# An antibody Fv against a Chloroflexota monooxygenase

The starting design was an antibody Fv that lay across a helical face of its target, an antibiotic biosynthesis monooxygenase from Chloroflexota, and reached onto the neighboring strands. Every structure and outcome described here came from computation, and none was measured by experiment.

Target: MEVVMYIFQVHHYIKPESVEAYKSATLENALKTRLEPGVLRFEFFQDTADPTHFSLFEVYADMAARDAHLETEHFLKWKDVYLATQARKGEGHEFIAIYPEEGEWKKV

Starting design: VH: QVQLVQSGAEVKKPGASVKVSCKASGYTFTSHFMHWVRQAPGQGLEWMGYIYPYNGKTNYHQNFKDRVTMTRDTSISTAYMELSRLRSDDTAVYYCARYISRRMTPNSKDPWGQGTTVTVSS VL: DIVMSQSPSSLSASVGDRVTITCKSSQSDLESEFGPNRVAWYQQKPGKSPKLLIYWVSNRFSGVPDRFSGSGSGTDFTLTISSLQPEDFATYYCQQYGPRWTFGQGTKLEIK

Modelled complex:
Amino acid sequence: MEVVMYIFQVHHYIKPESVEAYKSATLENALKTRLEPGVLRFEFFQDTADPTHFSLFEVYADMAARDAHLETEHFLKWKDVYLATQARKGEGHEFIAIYPEEGEWKKV
Amino acid sequence: QVQLVQSGAEVKKPGASVKVSCKASGYTFTSHFMHWVRQAPGQGLEWMGYIYPYNGKTNYHQNFKDRVTMTRDTSISTAYMELSRLRSDDTAVYYCARYISRRMTPNSKDPWGQGTTVTVSS
Amino acid sequence: DIVMSQSPSSLSASVGDRVTITCKSSQSDLESEFGPNRVAWYQQKPGKSPKLLIYWVSNRFSGVPDRFSGSGSGTDFTLTISSLQPEDFATYYCQQYGPRWTFGQGTKLEIK
Repeated sequence: MEVVMYIFQVHHYIKPESVEAYKSATLENALKTRLEPGVLRFEFFQDTADPTHFSLFEVYADMAARDAHLETEHFLKWKDVYLATQARKGEGHEFIAIYPEEGEWKKV
Repeated sequence: QVQLVQSGAEVKKPGASVKVSCKASGYTFTSHFMHWVRQAPGQGLEWMGYIYPYNGKTNYHQNFKDRVTMTRDTSISTAYMELSRLRSDDTAVYYCARYISRRMTPNSKDPWGQGTTVTVSS
Repeated sequence: DIVMSQSPSSLSASVGDRVTITCKSSQSDLESEFGPNRVAWYQQKPGKSPKLLIYWVSNRFSGVPDRFSGSGSGTDFTLTISSLQPEDFATYYCQQYGPRWTFGQGTKLEIK
């Protein structure tokens, strides 16, 4: 069976002096990203032990939805801010859905 | 199983237009970008652009953006690529191709169409 | 756009040789924090359409002999043919296939 849904988790590490700029830009991007068709989840977290460490959890109905997101104006604007505010390179990981199963995911 | 079937060969004169079709089956047509790639005789592979069949949005390579139009008809799962103001150096095989899934089954087929030869000659 | 720089442009080798073809992407940060490496390798014989060999850097496509393998990360990717066979005479292309696709210029493999 072909896996269609795209699940991505990323960790960002931000310069202490840039945390507020990064949070503001990422919130703006998240609000617009949730309106995109095929974005099922776009969730943004801050580490309770390290306020310069953030994570996003992203779920797309398919890879086309993910590719479309990467080409939006709001993503590209956010990317410029992220690259200027990162303390070091982030880490990304992909997943397949075990539970809920693929097909049971609905847009929030 | 994924299958992309393209329209037949075309012979055109300079200045004309050509419209190539690509009928998709074996997957949800609206869920994947459809890409178009061409190859001139003896040359490499050249990406032309994509269409997102879900909403019809397109993204074209700079070299083609003034002359290419990509469309789709979701009712028949078919993508189209039209290239206008043809020149002799547009002579090529034109392919439609789909995103290559991260996990393919043993019976998966190549996500490329069979190719459509377009010959532009005076 | 990402440039895929493929080397060598041509290669002559004997049956049984180990052959390595390389492809270098112009952007080192594309993979981890913005998504996975999406690199494929194709074989093309004269007069035929390209045939997928390797996808997602290292996954062998169905029916491809196990002498073909792909590897790499970051900006550097390789296709290896562990023991060259007469039917492997062809041109080989690397590709990155994010939203905007780019291909290497090709490597013509001639069997001596």

Numbering is sequential along each chain. Binder residues carry the prefix VH or VL, and unprefixed residues belong to the target.

Both chains met the target's helical stretch from M63 to E71. The first hypervariable loop of VL, CDR-L1, lay between the helical residues F75 to L83 and the strands, while CDR-H3 reached the target's N-terminus. Each step was compared with the parent, the best design up to that point.

## The VH loops

Step 1 combined VH Y50L, VH R98Y and VL D29Q. VH Y50 had packed against E71 and hydrogen-bonded to it, VH R98 had formed a salt bridge with E2, and VL D29 had made no stable contact. With these changes in place, predicted binding was weaker than for the parent. The variant could not be placed reliably on the target. Losing the partners of both glutamates may have mattered, but no single change could be blamed.

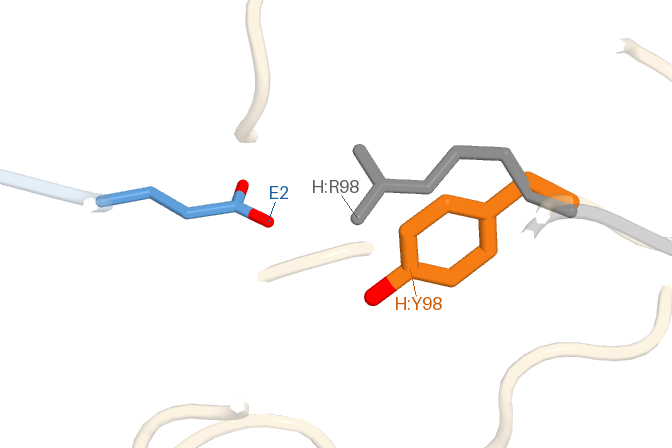
VH R98Y beside target E2, with the old side chain in gray, the new one in orange and the target in blue. Here and below, any dashes link polar atoms that lie close in one sampled model; only those that persist from model to model count as bonds in the text.

Step 2 made the change VH S31H, replacing a serine that touched D62 and hydrogen-bonded to it. Introducing the histidine decreased the computed affinity. No dependable pose emerged, though a bulky ring might plausibly fit less well than a small hydroxyl beside this aspartate.

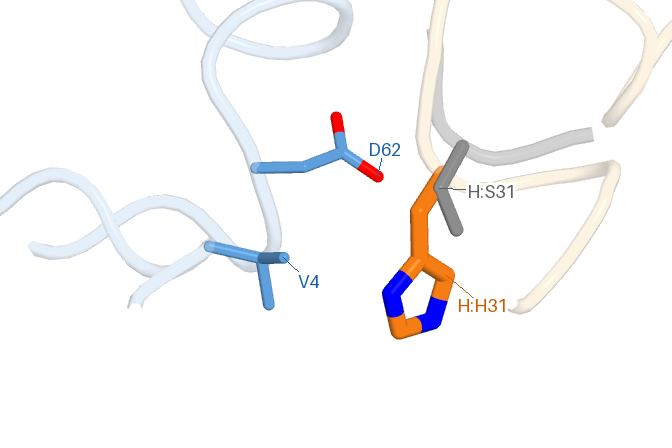
VH S31H with target V4 and D62.

Step 3 joined VH S31F, VH Y52A and VH Y54M. The serine had bonded to D62, VH Y52 had rested on A64 and A68, and VH Y54 had lain against P37. Swapped into the parent, the set was predicted to impair binding. Its placement was uncertain, and crowding near D62 or loss of aromatic packing could each have contributed.

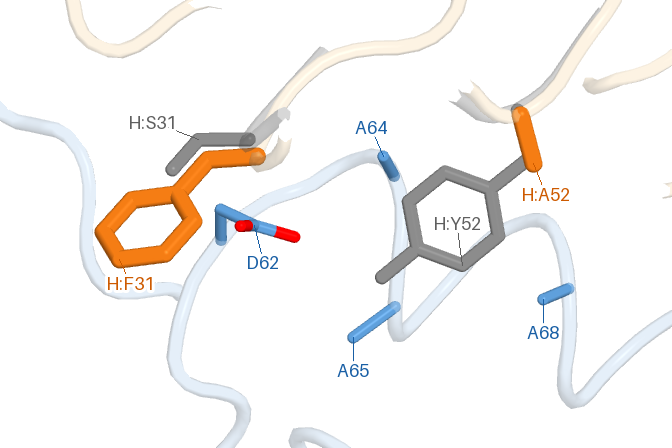
VH S31F and VH Y52A, laid onto the parent's pose, with target D62, A64, A65 and A68.

Step 4 brought together VH Y54G, VH Y99S and VH R102Y. The tyrosines had packed against P37 and M63, respectively, and the arginine had paired with E94. With these substitutions, modelled binding was weaker. No trustworthy structure was available to explain the loss, and the starting design remained the parent.

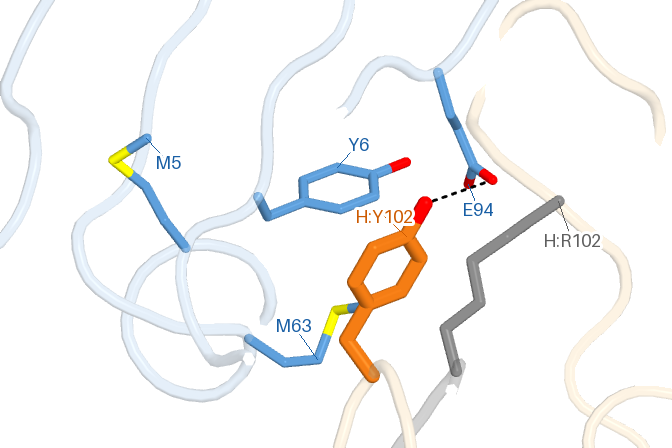
VH R102Y with target M5, Y6, M63 and E94.

## CDR-L1 beside the strands

Step 5 tested VL G35Q, where the glycine had only grazed Y6, F8 and R66. Introducing glutamine increased the predicted affinity, and the change was carried forward. The new side chain packed against L70. Nearby, VL E31 gained a salt bridge to K79, and VL S32 and VL E33 reached K89, although VL P36 left Y6 and E94 and VH Y50 lost its packing on E71. Glutamine probably helped by filling vacant space and resettling the loop.

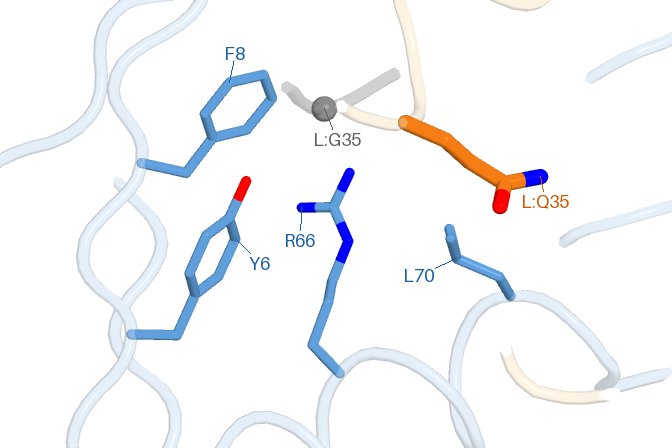
VL G35Q with target Y6, F8, R66 and L70.

## VH at the helix and the N-terminus

Step 6 made the change VH Y52N, removing a ring that lay on A64. Swapped into the parent, asparagine severely impaired computed binding and left no reliable pose. Alanine offers a low, nonpolar surface, which a broad ring presumably covered better than a short polar amide could.

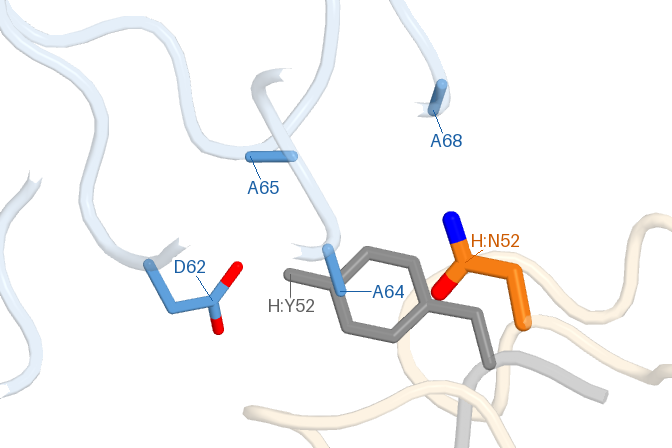
VH Y52N with target D62, A64, A65 and A68.

Step 7 tested VH F33M, at a phenylalanine that packed against A64 and D67. With methionine in place, predicted binding was far weaker than for the parent. The complex could not be modelled with confidence, but the result suggested that hydrophobicity alone was no substitute for a flat, rigid ring.

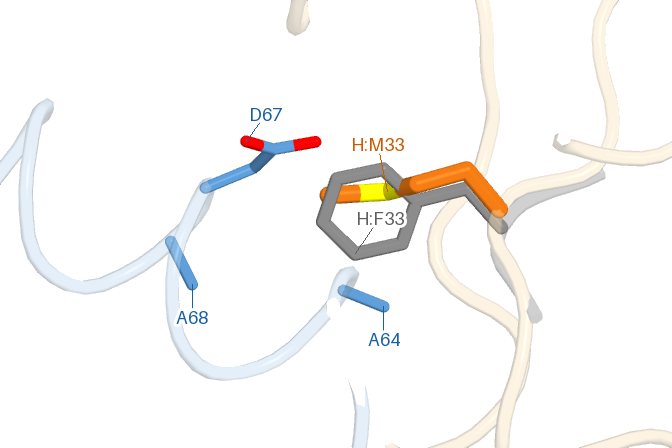
VH F33M with target A64, D67 and A68.

Step 8 made the change VH T105S, where threonine had touched M1 and E2. Introducing serine increased the modelled affinity, and this variant became the parent. The serine hydrogen-bonded to the backbone of E2. Removing the methyl group may have freed the hydroxyl to turn toward the main chain.

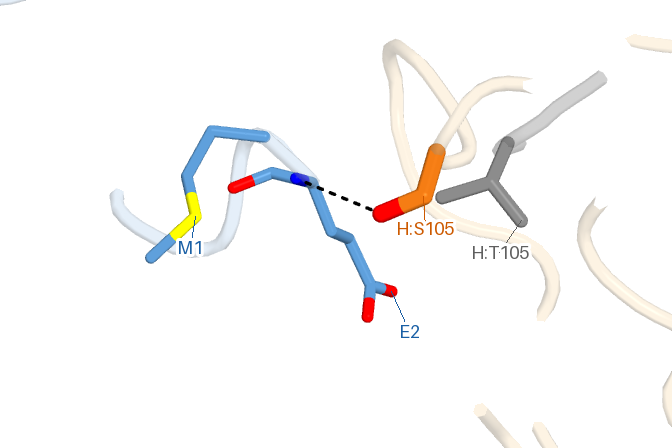
VH T105S with target M1 and E2.

## CDR-H3 and the aromatic patch under CDR-L1

Step 9 combined VH R98Y, VH Y99S and VL F34Y. VH R98 had paired with E2, and VH Y99 had rested on M63. VL F34 had packed against F75, W78, K79, Y82 and L83, with its backbone bonded to R66. Swapped into the parent, the changes boosted predicted binding, and all three were kept.

The pose shifted, and neither new VH residue held a steady contact. VL Y34 retained F75, W78 and the bond to R66, but now packed against strand residues F8 and V10 and hydrogen-bonded to H12. VH F33 and VH Y52 also regained contact with A68. The bond to H12 was a plausible source of the gain, although this step alone could not assign credit.

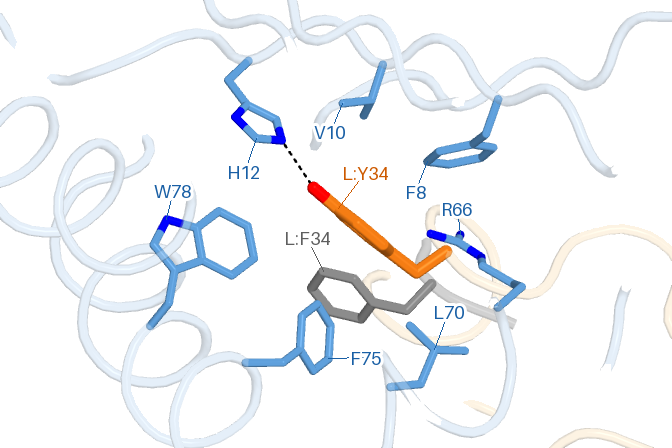
VL F34Y with target F8, V10, H12, R66, L70, F75 and W78.

Step 10 tested VL L30Y, at a leucine lying against K79, Y82 and L83. Introducing tyrosine sharply decreased the computed affinity. The ring kept K79 and Y82 but exchanged L83 for F75. Distant contacts also changed: VH R102 gained a salt bridge to E94, while VL W56 lost its hydrogen bond to that residue. The larger side chain may have nudged the Fv out of its best fit.

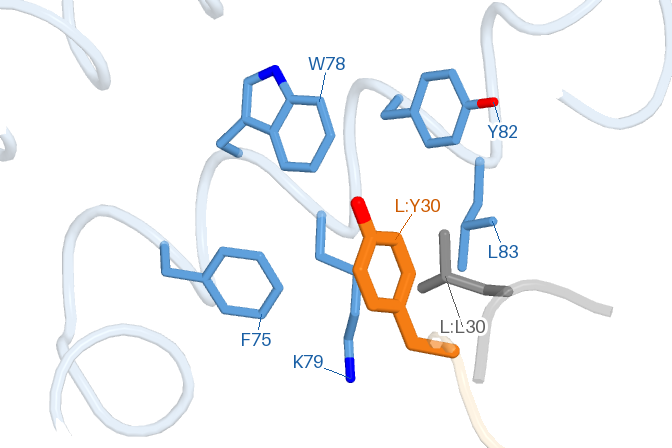
VL L30Y with target F75, W78, K79, Y82 and L83.

Step 11 made the reversion VL Y34F, taking the hydroxyl from the residue that bonded to H12 and packed against F8, V10, F75 and W78. With phenylalanine restored, predicted binding was far weaker than for the parent. The ring lost F8, V10 and H12 and returned toward K79 and Y82. Because both VH changes from step 9 remained, this comparison isolated the value of the tyrosine in that background. Its hydroxyl probably anchored the ring against the strands.

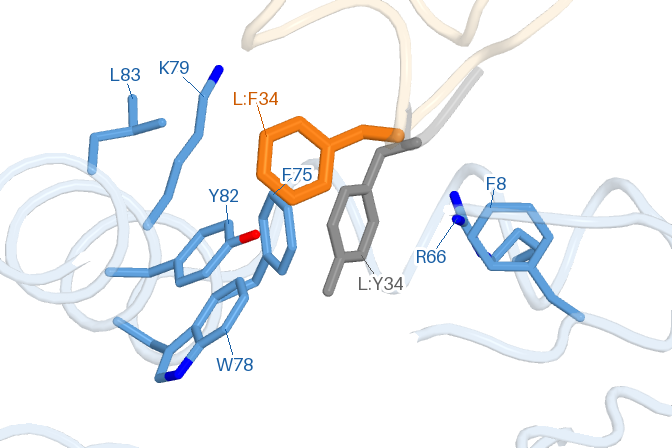
VL Y34F with target F8, R66, F75, W78, K79, Y82 and L83.

## Both chains around D67 and E71

Step 12 tested VL P99K in CDR-L3, where proline had packed against D67, L70 and E71. Swapped into the parent, lysine greatly impaired modelled binding. It touched only E71, while VH N59 lost its hydrogen bond to that residue, VH Y50 lost its packing there, and VH F33 left A68. Although a positive charge might seem suited to this acidic surface, the long side chain apparently disturbed its neighbors.

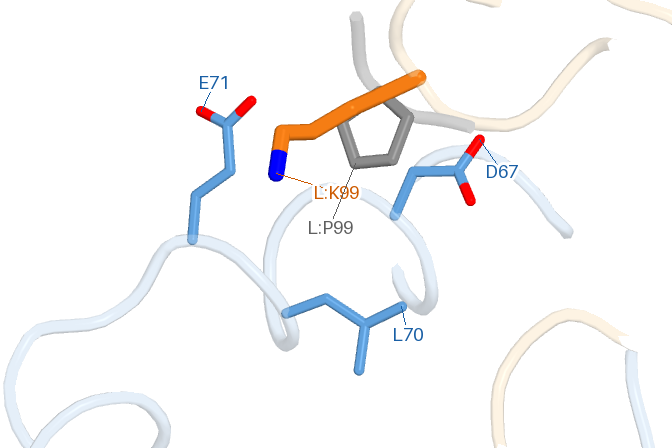
VL P99K with target D67, L70 and E71.

Step 13 made the change VH F33V, at a ring that now spanned A64, D67 and A68. Introducing valine greatly decreased the predicted affinity. Valine reached only A64, and the packing of VH Y50 on E71 and VH Y52 on A68 was lost. New contacts at E2 did not compensate. As with methionine, the likely deficit was the broad aromatic face.

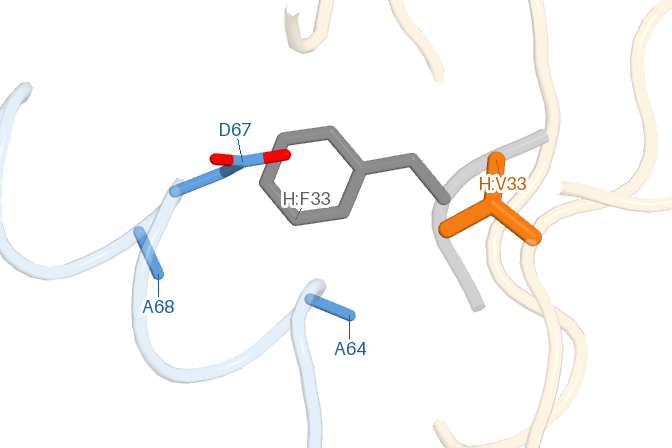
VH F33V with target A64, D67 and A68.

Step 14 tested VL P99N, again replacing the proline that lay on D67, L70 and E71. With asparagine in place, expected binding was about the same, and the parent was retained. Asparagine gave up L70 but packed against D67 and E71, hydrogen-bonding to E71 and to the backbone of D67. These bonds from a compact side chain may have offset the lost packing.

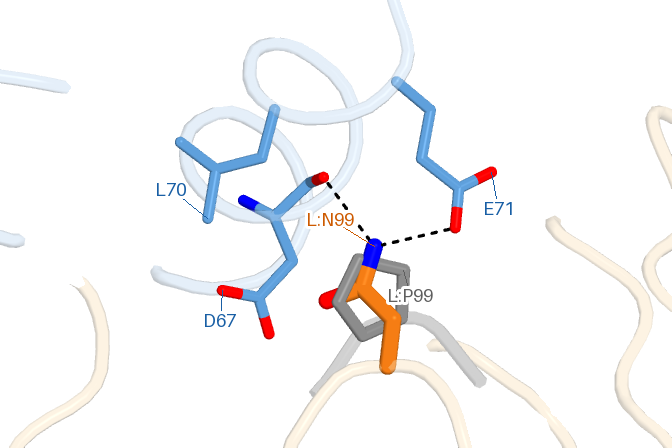
VL P99N with target D67, L70 and E71.

## The interface as a whole

The best design was the variant from step 9, carrying VH R98Y, VH Y99S, VH T105S, VL F34Y and VL G35Q. It was predicted to bind far more strongly than the starting design, and its interface was modelled with confidence.

Final design: VH: QVQLVQSGAEVKKPGASVKVSCKASGYTFTSHFMHWVRQAPGQGLEWMGYIYPYNGKTNYHQNFKDRVTMTRDTSISTAYMELSRLRSDDTAVYYCAYSISRRMSPNSKDPWGQGTTVTVSS VL: DIVMSQSPSSLSASVGDRVTITCKSSQSDLESEYQPNRVAWYQQKPGKSPKLLIYWVSNRFSGVPDRFSGSGSGTDFTLTISSLQPEDFATYYCQQYGPRWTFGQGTKLEIK

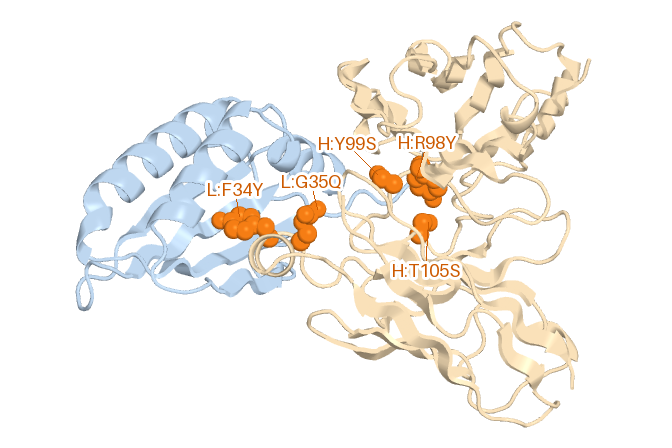
The whole final complex, with the target in pale blue, the binder in pale orange and side chains that differ from the start as orange spheres.

The predictions favored a binder that held two neighboring surfaces. On the helix around A64 and A68, they preferred aromatic rings at VH 33 and VH 52. Beside these, VH Y50 and VH N59 hydrogen-bonded to E71 and VL R38 paired with D67, though none of them was tested alone. VL 99 suited a compact residue, either proline or asparagine.

Between the helices and strands, the predictions favored tyrosine at VL 34 to reach H12, glutamine over glycine at VL 35 to meet L70, and leucine at VL 30 against K79, Y82 and L83. At the N-terminal edge, serine was preferred to threonine at VH 105, although its bond to E2 did not persist in the final model. No separate benefit was shown for VH Y98 or VH S99.

The changes to avoid, by the same predictions, were removing the rings at VH 33 and VH 52, dropping the hydroxyl at VL 34, and placing a larger side chain where a smaller one already fitted, as with histidine at VH 31, tyrosine at VL 30 or lysine at VL 99.